Side-chain swaps in a minibinder against a DUF433 domain-containing protein

The target was a DUF433 domain-containing protein from the Bacteroidota/Chlorobiota group.

Target sequence: METSTEYKYIVKRADNKEPIIQGSRISVRDIIEQWKLGMSPEEIPNAFPHITLAQIFEALSYYQDNKDEIESFIEKNRVPERLIGTSLS

Starting binder sequence: SEKEEEFVKLLLRNFSRVMELPGAKSFSKKLAEKVVKEKAEDVLSPKMIEEVLEIIIKKYFEN

The two are predicted to dock like this:
């Protein structure tokens, strides 16, 4: 289900449904990971050129309503990489 | 208008959700002003933007 009326900047990737900032490669997950490291909204754009304060603010709002979804994407990205590098020997 | 009022309700809801985050009390009034203007610039009239900002500032930044 697409709920674009509540979120102006956030869309779902068609392939995996990950929430991203429209017109960019930056996901809500990317922004939340910076926030969890203690980065302020003014500091986060330093890591993501062309991402604005309003877009960061909306990503934080999205996270508050969709924590399980975003946490799932955070965890999924860690597990697949470890599984690829892990040999079942 | 009805569409402007609905957008204002969504914008205020988004602010409420963000302000519940740990550390949100450190957000500045200038940050809120930039965010509201940027999000609403092409949707709300300047008068509506000022009204929304007054609501947000009074609710979250006057303490």
């Amino acid at each position: 289900m697409e709920t674009s009326t509540e979120y102006k900047y956030i869309v779902k990737r068609a392939d995996n449904k990950e929430p991203i900032i429209q017109g960019s490669r930056i996901s809500v997950r990317d922004i939340i990971e910076q926030w969890k490291l203690g980065m302020s909204p003014e500091e986060i754009p330093n890591a993501f050129p062309h991402i604005t304060l309003a877009q960061i603010f909306e990503a934080l709002s999205y996270y508050q309503d969709n924590k399980d979804e975003i946490e799932s994407f955070i965890e999924k990205n860690r597990v697949p990489e470890r599984l690829i590098g892990t040999s079942l020997s | 208008s009805e569409k402007e009022e609905e957008f204002v309700k969504l914008l205020l809801r988004n602010f409420s959700r963000v302000m519940e985050l740990p550390g949100a009390k450190s957000f500045s009034k200038k940050l809120a002003e930039k965010v509201v203007k940027e999000k609403a610039e092409d949707v709300l009239s300047p008068k509506m933007i000022e009204e929304v900002l007054e609501i947000i500032i009074k609710k979250y930044f006057e303490n």

Binding was never measured, and all structures and outcomes described here are computational predictions.

The first design swapped binder Leu31 to Met and Lys39 to Leu, and its predicted affinity came out far ahead of the start. Both positions lay in the second helix. Met31 kept the contacts with target Pro41 and Leu53 and added Glu42. Leu39 gave up a salt bridge to target Glu58 and a backbone hydrogen bond to Lys8, but nestled among Lys8, Tyr9, Ala54, Phe57 and Glu58. Nonpolar packing may have suited this patch better than an ion pair, although neither swap was tested alone. Both were carried forward.

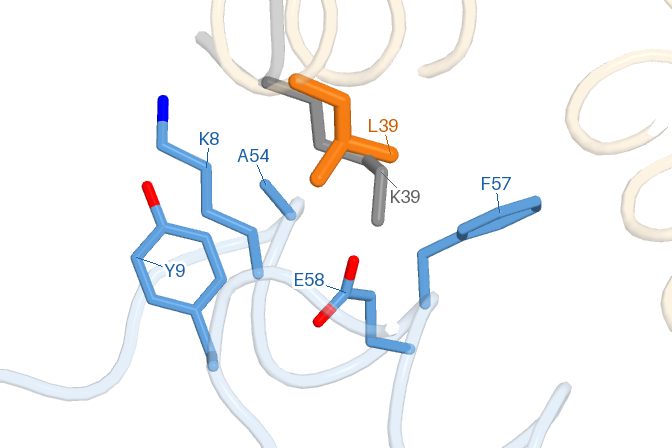
Binder Lys39 to Leu, with the old side chain in gray, the new one in orange and target Lys8, Tyr9, Ala54, Phe57 and Glu58 in blue. Throughout, dashed lines are the polar contacts of just the one model drawn; the text counts only contacts that most of the models share.

With binder Asn14 to Ile and Met31 to Phe, modelled binding was greatly diminished relative to the best design so far. In the first helix, Ile14 reached target Tyr7 but could not reproduce the hydrogen bond from asparagine to Ser61, while Phe31 lost target Pro41. Either change could have been responsible.

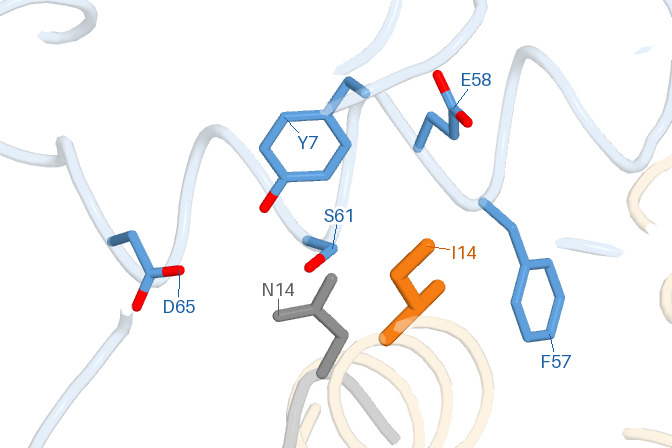
Binder Asn14 to Ile, beside target Tyr7, Phe57 and Ser61.

Once binder Leu21 was swapped to Tyr and Phe27 to Met, the predicted interaction was severely undermined. Both sat in the loop between the helices. Tyr21 gained target Pro41 and a hydrogen bond to the Leu60 backbone but left Tyr63. Met27 touched target Phe57 and bonded to Glu42 through its backbone, abandoning the surface of Trp35, Pro41 and Leu60 that the ring had covered.

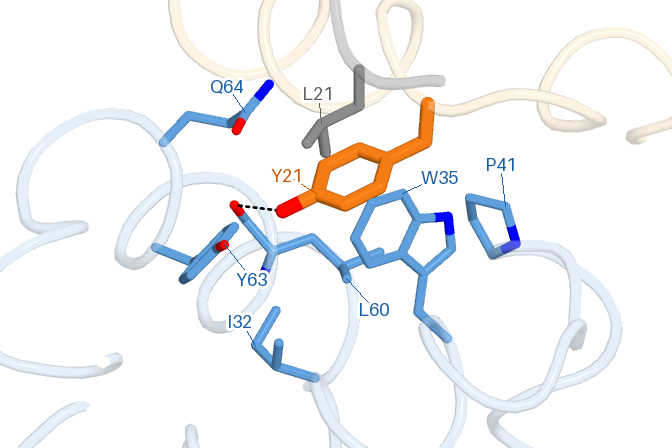
Binder Leu21 to Tyr, among target Trp35, Pro41, Leu60, Tyr63 and Gln64.

The binder variant Val18 to Leu had much lower computed affinity than the best design so far. Valine, in the first helix, had rested against target Phe57, Leu60 and Ser61. Leucine lost Ser61, and the hydrogen bond from binder Asn14 to that serine also disappeared. The site seemed too snug for even one more carbon.

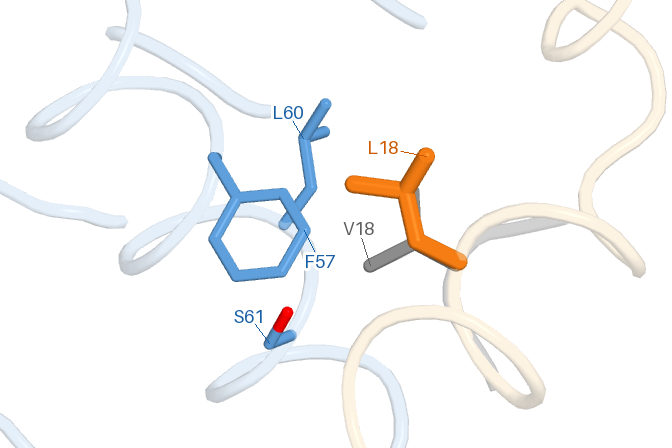
Binder Val18 to Leu, facing target Phe57, Leu60 and Ser61.

The design with binder Leu21 to Phe was predicted to bind far worse. The ring retained target Trp35, Leu60, Tyr63 and Gln64 and added Ile32, but neighbouring binder Pro22 lost its backbone hydrogen bond to target Trp35. Packing also lapsed at binder Asn14 and Lys34, suggesting that the extra bulk disturbed the wider fit.

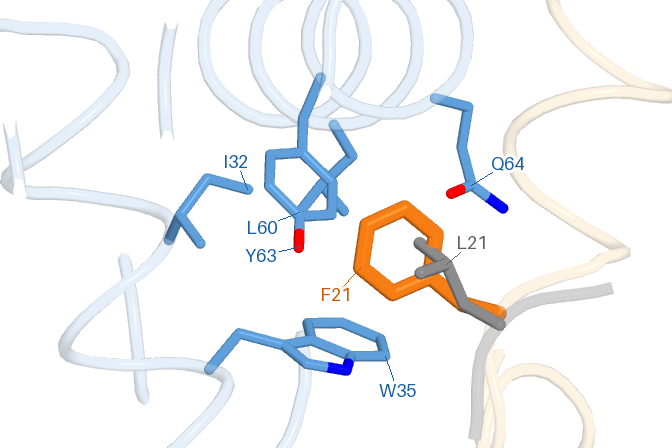
Binder Leu21 to Phe, among target Ile32, Trp35, Leu60, Tyr63 and Gln64.

For binder Asn14 to Thr with Phe15 to Val, expected affinity fell far behind the best design so far. Thr14 still touched target Ser61 but no longer hydrogen-bonded to it, and Val15 made no lasting contact. Both shorter side chains had withdrawn from target Phe57, which probably loosened the hold of the first helix.

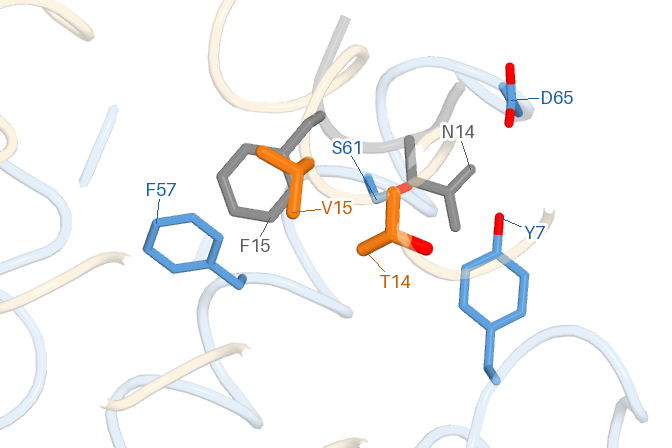
Binder Asn14 to Thr and Phe15 to Val, near target Phe57 and Ser61.

In the binder mutant Gly23 to Asn, predicted binding was diminished. This loop glycine had only grazed target Trp35, and asparagine merely brushed Trp35 and Gly38, so the contacts did not explain the result. Glycine permits unusual backbone angles, which the loop may have favored.

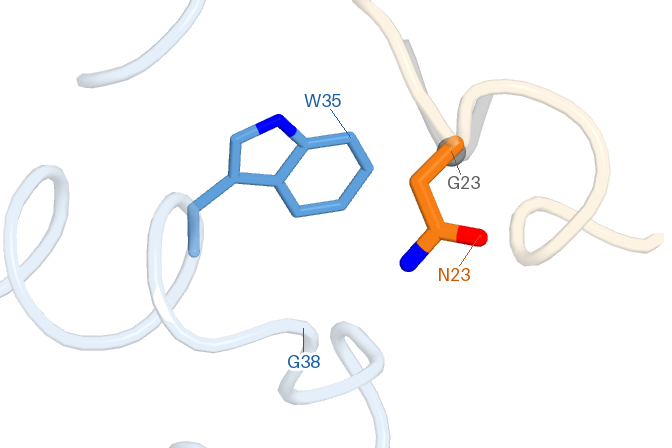
Binder Gly23 to Asn, near target Trp35 and Gly38.

After binder Arg17 was swapped to His and Val35 to Met, the modelled interaction was much weaker. In the first helix, the shorter, largely neutral histidine lost the salt bridge to target Asp65 and the hydrogen bonds with Gln64. In the second, Met35 kept target Leu53 and Phe57 but lost Ala54. The two effects could not be separated.

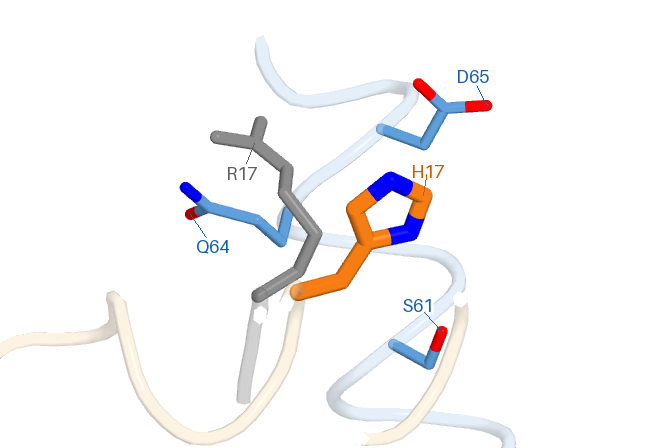
Binder Arg17 to His, beside target Ser61, Gln64 and Asp65.

Binder Phe27 to Val gave far lower predicted affinity than the best design so far. Phenylalanine had spanned target Trp35, Pro41 and Leu60, whereas valine reached only Phe57. Methionine had vacated the same surface, which suggested that this position needed a broad ring as well as nonpolar character.

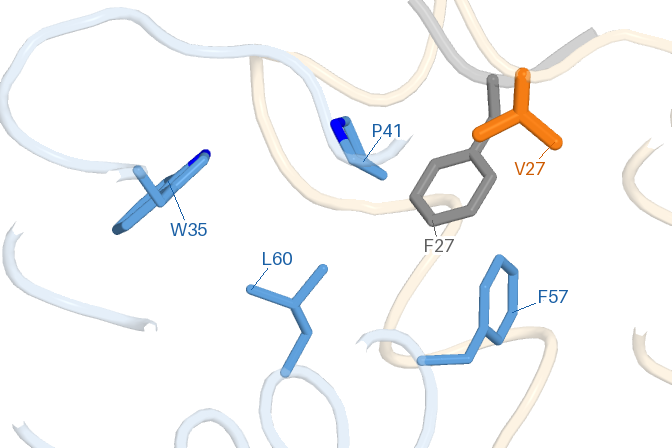
Binder Phe27 to Val, with target Trp35, Pro41, Phe57 and Leu60.

A design pairing binder Leu21 to Phe with Leu39 to Ile was expected to bind much less well. Phe21 again added target Ile32. Ile39, branched closer to the main chain, made a backbone hydrogen bond to target Lys8 but packed only against Ala54 and Phe57. Because Phe21 had already been costly alone, the effect of isoleucine remained uncertain.

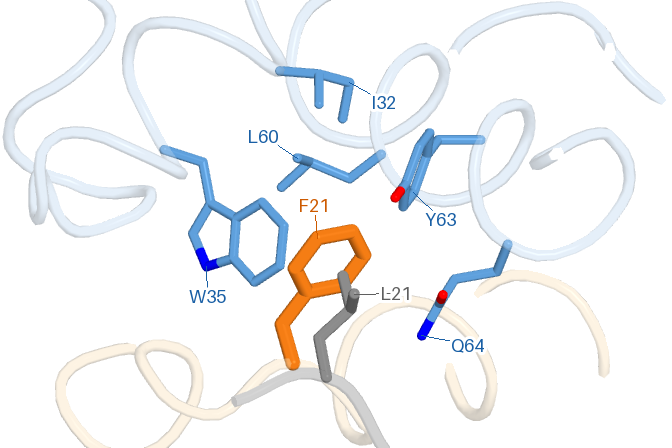
Binder Leu21 to Phe, with target Ile32, Trp35, Leu60, Tyr63 and Gln64.

The computed affinity of binder Leu21 to Glu came out behind the best design so far. Glutamate formed a hydrogen bond to target Gln64 and a salt bridge to Lys67, but surrendered Leu60 and Tyr63. These polar links may have partly repaid the lost packing, since the penalty was smaller than with phenylalanine.

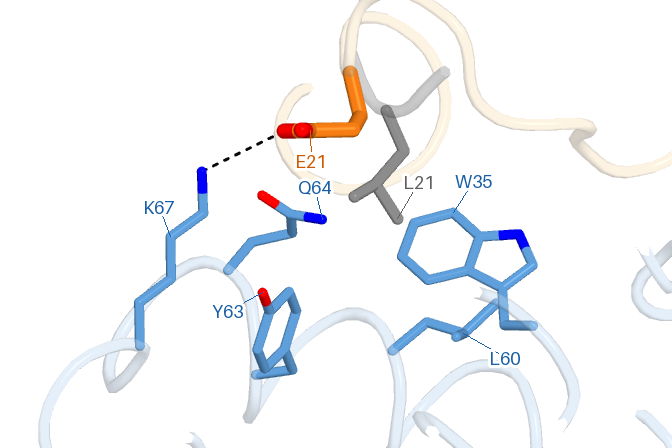
Binder Leu21 to Glu, among target Trp35, Leu60, Tyr63, Gln64 and Lys67.

With binder Ala24 to Pro and Met31 to Ser, predicted binding was roughly preserved. Loop residue 24 had little contact in either form. Ser31 left target Pro41 and Leu53 but hydrogen-bonded to Glu42, as did binder Ser28, perhaps in compensation. Binder Pro22 and Phe27 also let go of target Trp35, so those losses did not always bring a net penalty. The swaps were not retained.

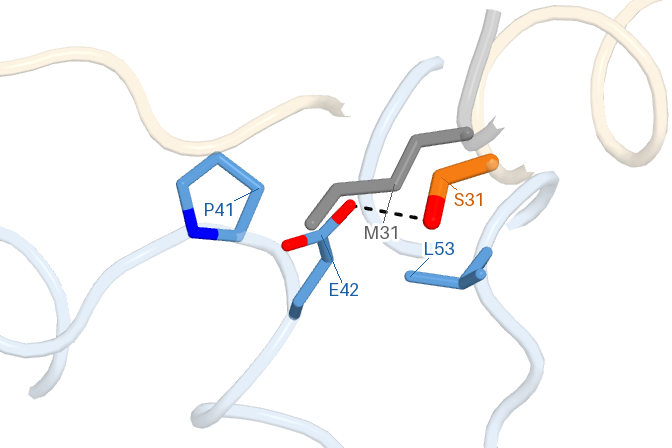
Binder Met31 to Ser, beside target Pro41, Glu42 and Leu53.

Once binder Asn14 was swapped to Glu, the computed interaction was weakened. Glutamate still lay against target Phe57 and Ser61, but it lost the hydrogen bond to the serine and brought a negative charge close to Glu58. The missing bond and the repulsion plausibly both contributed.

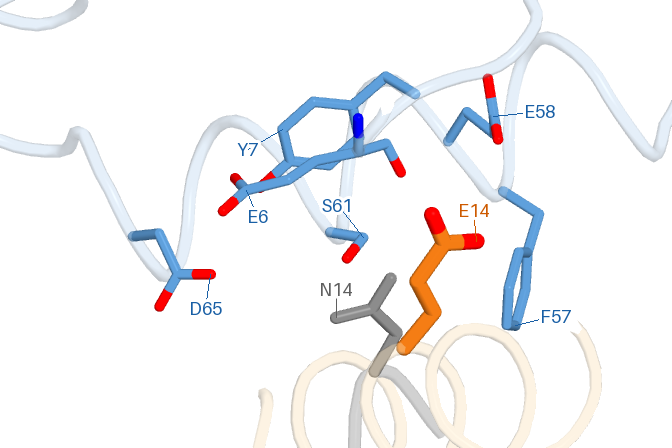
Binder Asn14 to Glu, near target Phe57, Glu58 and Ser61.

The binder variant Ser26 to Arg had higher predicted affinity than the best design so far. The loop serine had touched only target Ser40. Arginine extended along target Trp35, Gly38 and Ser40 and hydrogen-bonded to the backbones of Trp35 and Met39. Its long side chain, tipped with hydrogen-bond donors, apparently suited the exposed carbonyls there. This swap was carried forward.

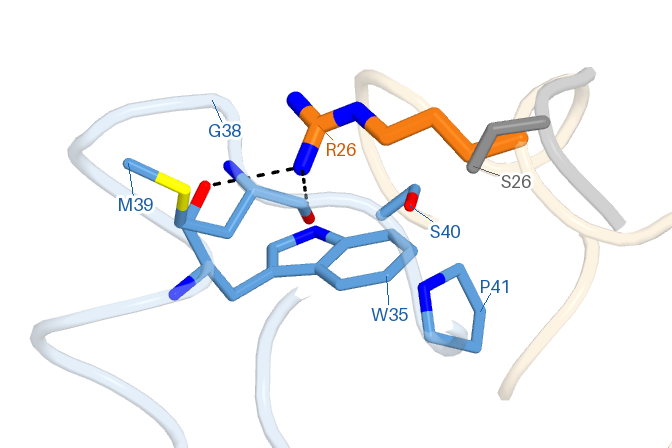
Binder Ser26 to Arg, with target Trp35, Gly38, Met39 and Ser40.

The design with binder Arg26 to Ile and Met31 to Phe was modelled as binding worse than this new best. Ile26, unable to donate side-chain hydrogen bonds, kept only target Ser40, while Phe31 exchanged target Glu42 for Phe57. Losing arginine was a plausible cause, though a cost from the ring could not be excluded.

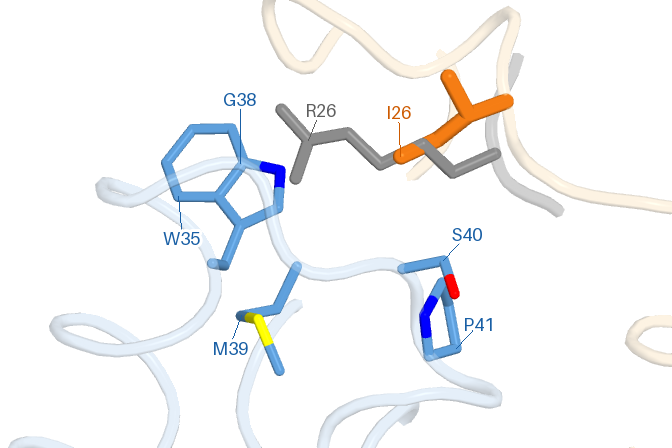
Binder Arg26 to Ile, with target Trp35, Gly38, Met39 and Ser40.

For binder Pro22 to Ile with Met31 to Ile, predicted affinity trailed the best design so far. In the loop, Ile22 lay against target Trp35 and Pro41 but lacked the backbone hydrogen bond to Trp35, and Ile31 lost target Pro41. Binder Arg17 and Arg26 also lost hydrogen bonds with target Gln64 and Trp35, respectively, suggesting that the disturbance spread beyond the swapped sites.

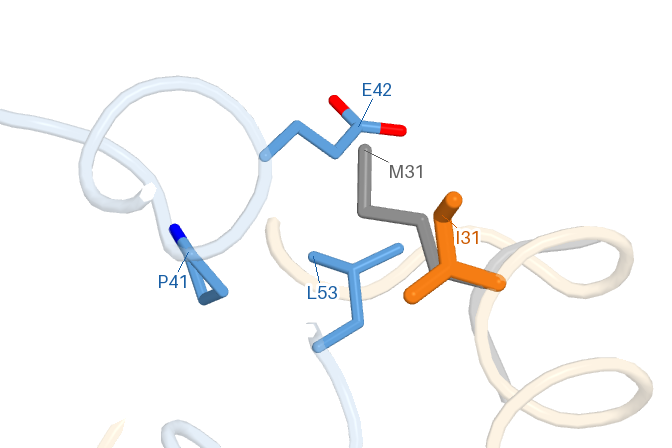
Binder Met31 to Ile, beside target Pro41, Glu42 and Leu53.

In the binder mutant combining Asn14 to Asp and Val35 to Met, expected binding was sharply diminished. Both residues kept their partners, including the hydrogen bond to target Ser61, so their own contacts offered no explanation. Aspartate may have been unwelcome on this acidic face, or methionine may have crowded the second helix, where binder Glu38 lost hydrogen bonds to target Lys8 and Tyr9.

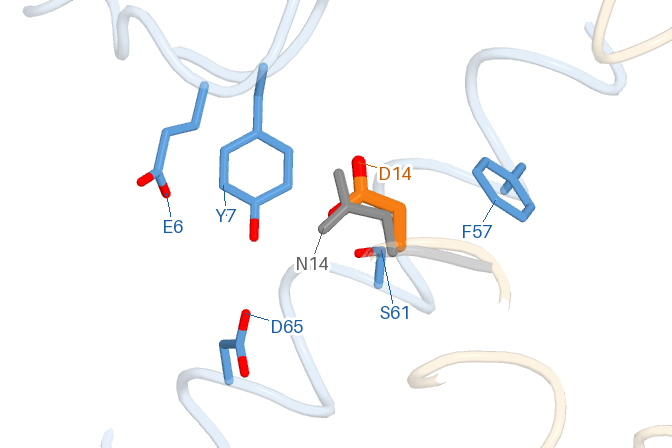
Binder Asn14 to Asp, near target Glu6, Phe57, Ser61 and Asp65.

After binder Phe15 was swapped to Tyr and Arg26 to Phe, the predicted interaction was greatly weakened. Tyr15 still met target Phe57, but adjacent binder Asn14 lost its hold on target Phe57 and Ser61. Phe26 touched only target Ser40 and could not replace the hydrogen bonds of arginine. Either site could have accounted for the decline.

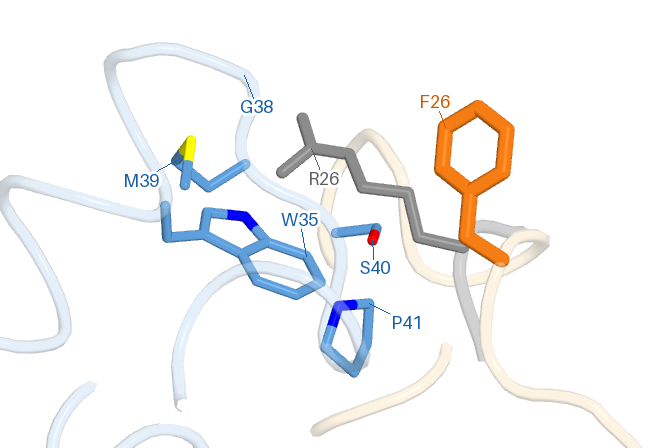
Binder Arg26 to Phe, with target Trp35, Gly38, Met39 and Ser40.

Binder Pro22 to Trp gave far lower modelled affinity than the best design so far. The indole spread over target Trp35, Ser40, Pro41, Ile44 and Leu60, yet binder residues 22 and 26 both lost their hydrogen bonds with target Trp35. As with isoleucine here, added packing seemed a poor exchange for the loop shape that proline supported.

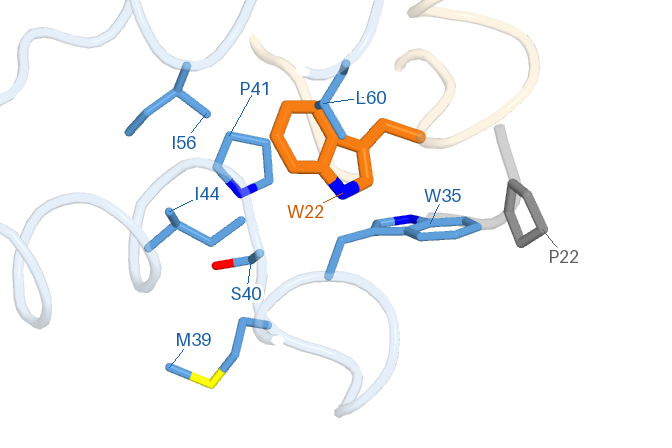
Binder Pro22 to Trp, with the old binder laid onto the new pose, near target Trp35, Ser40, Pro41, Ile44 and Leu60.

The best design overall carried Ser26 to Arg, Leu31 to Met and Lys39 to Leu. It was predicted to bind far better than the start, and its interface was modelled with confidence.

Final binder sequence: SEKEEEFVKLLLRNFSRVMELPGAKRFSKKMAEKVVKELAEDVLSPKMIEEVLEIIIKKYFEN

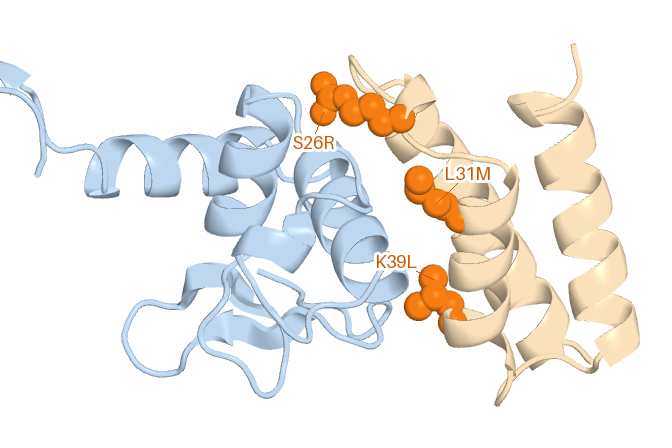
The final complex, with the target in pale blue, the binder in pale orange and side chains that differ from the start as orange spheres.

Taken together, the predictions favored a binder that covered target Trp35, Pro41, Leu53, Ala54, Phe57 and Leu60 with closely sized nonpolar side chains. On the binder, single swaps supported a compact valine at 18, leucine at 21 and a phenylalanine ring at 27. The case for Phe15, Val35 and Leu39 rested on paired swaps. Position 31 appeared more tolerant, since serine, accompanied by Pro24, did about as well as methionine.

Around this core, the predictions favored a neutral hydrogen-bonding asparagine at binder position 14 for target Ser61, arginine at 26 for the target backbone at Trp35 and Met39, and probably arginine at 17 for target Gln64 and Asp65. Binder Arg13, Glu38 and Asp42 supplied further polar contacts but were never varied. The predictions also favored keeping Pro22 and Gly23 in the binder loop, and argued against negative charge at 14 or 21, a small side chain at 27, and extra bulk at 18, 21 or 22, even where a larger residue touched more of the target.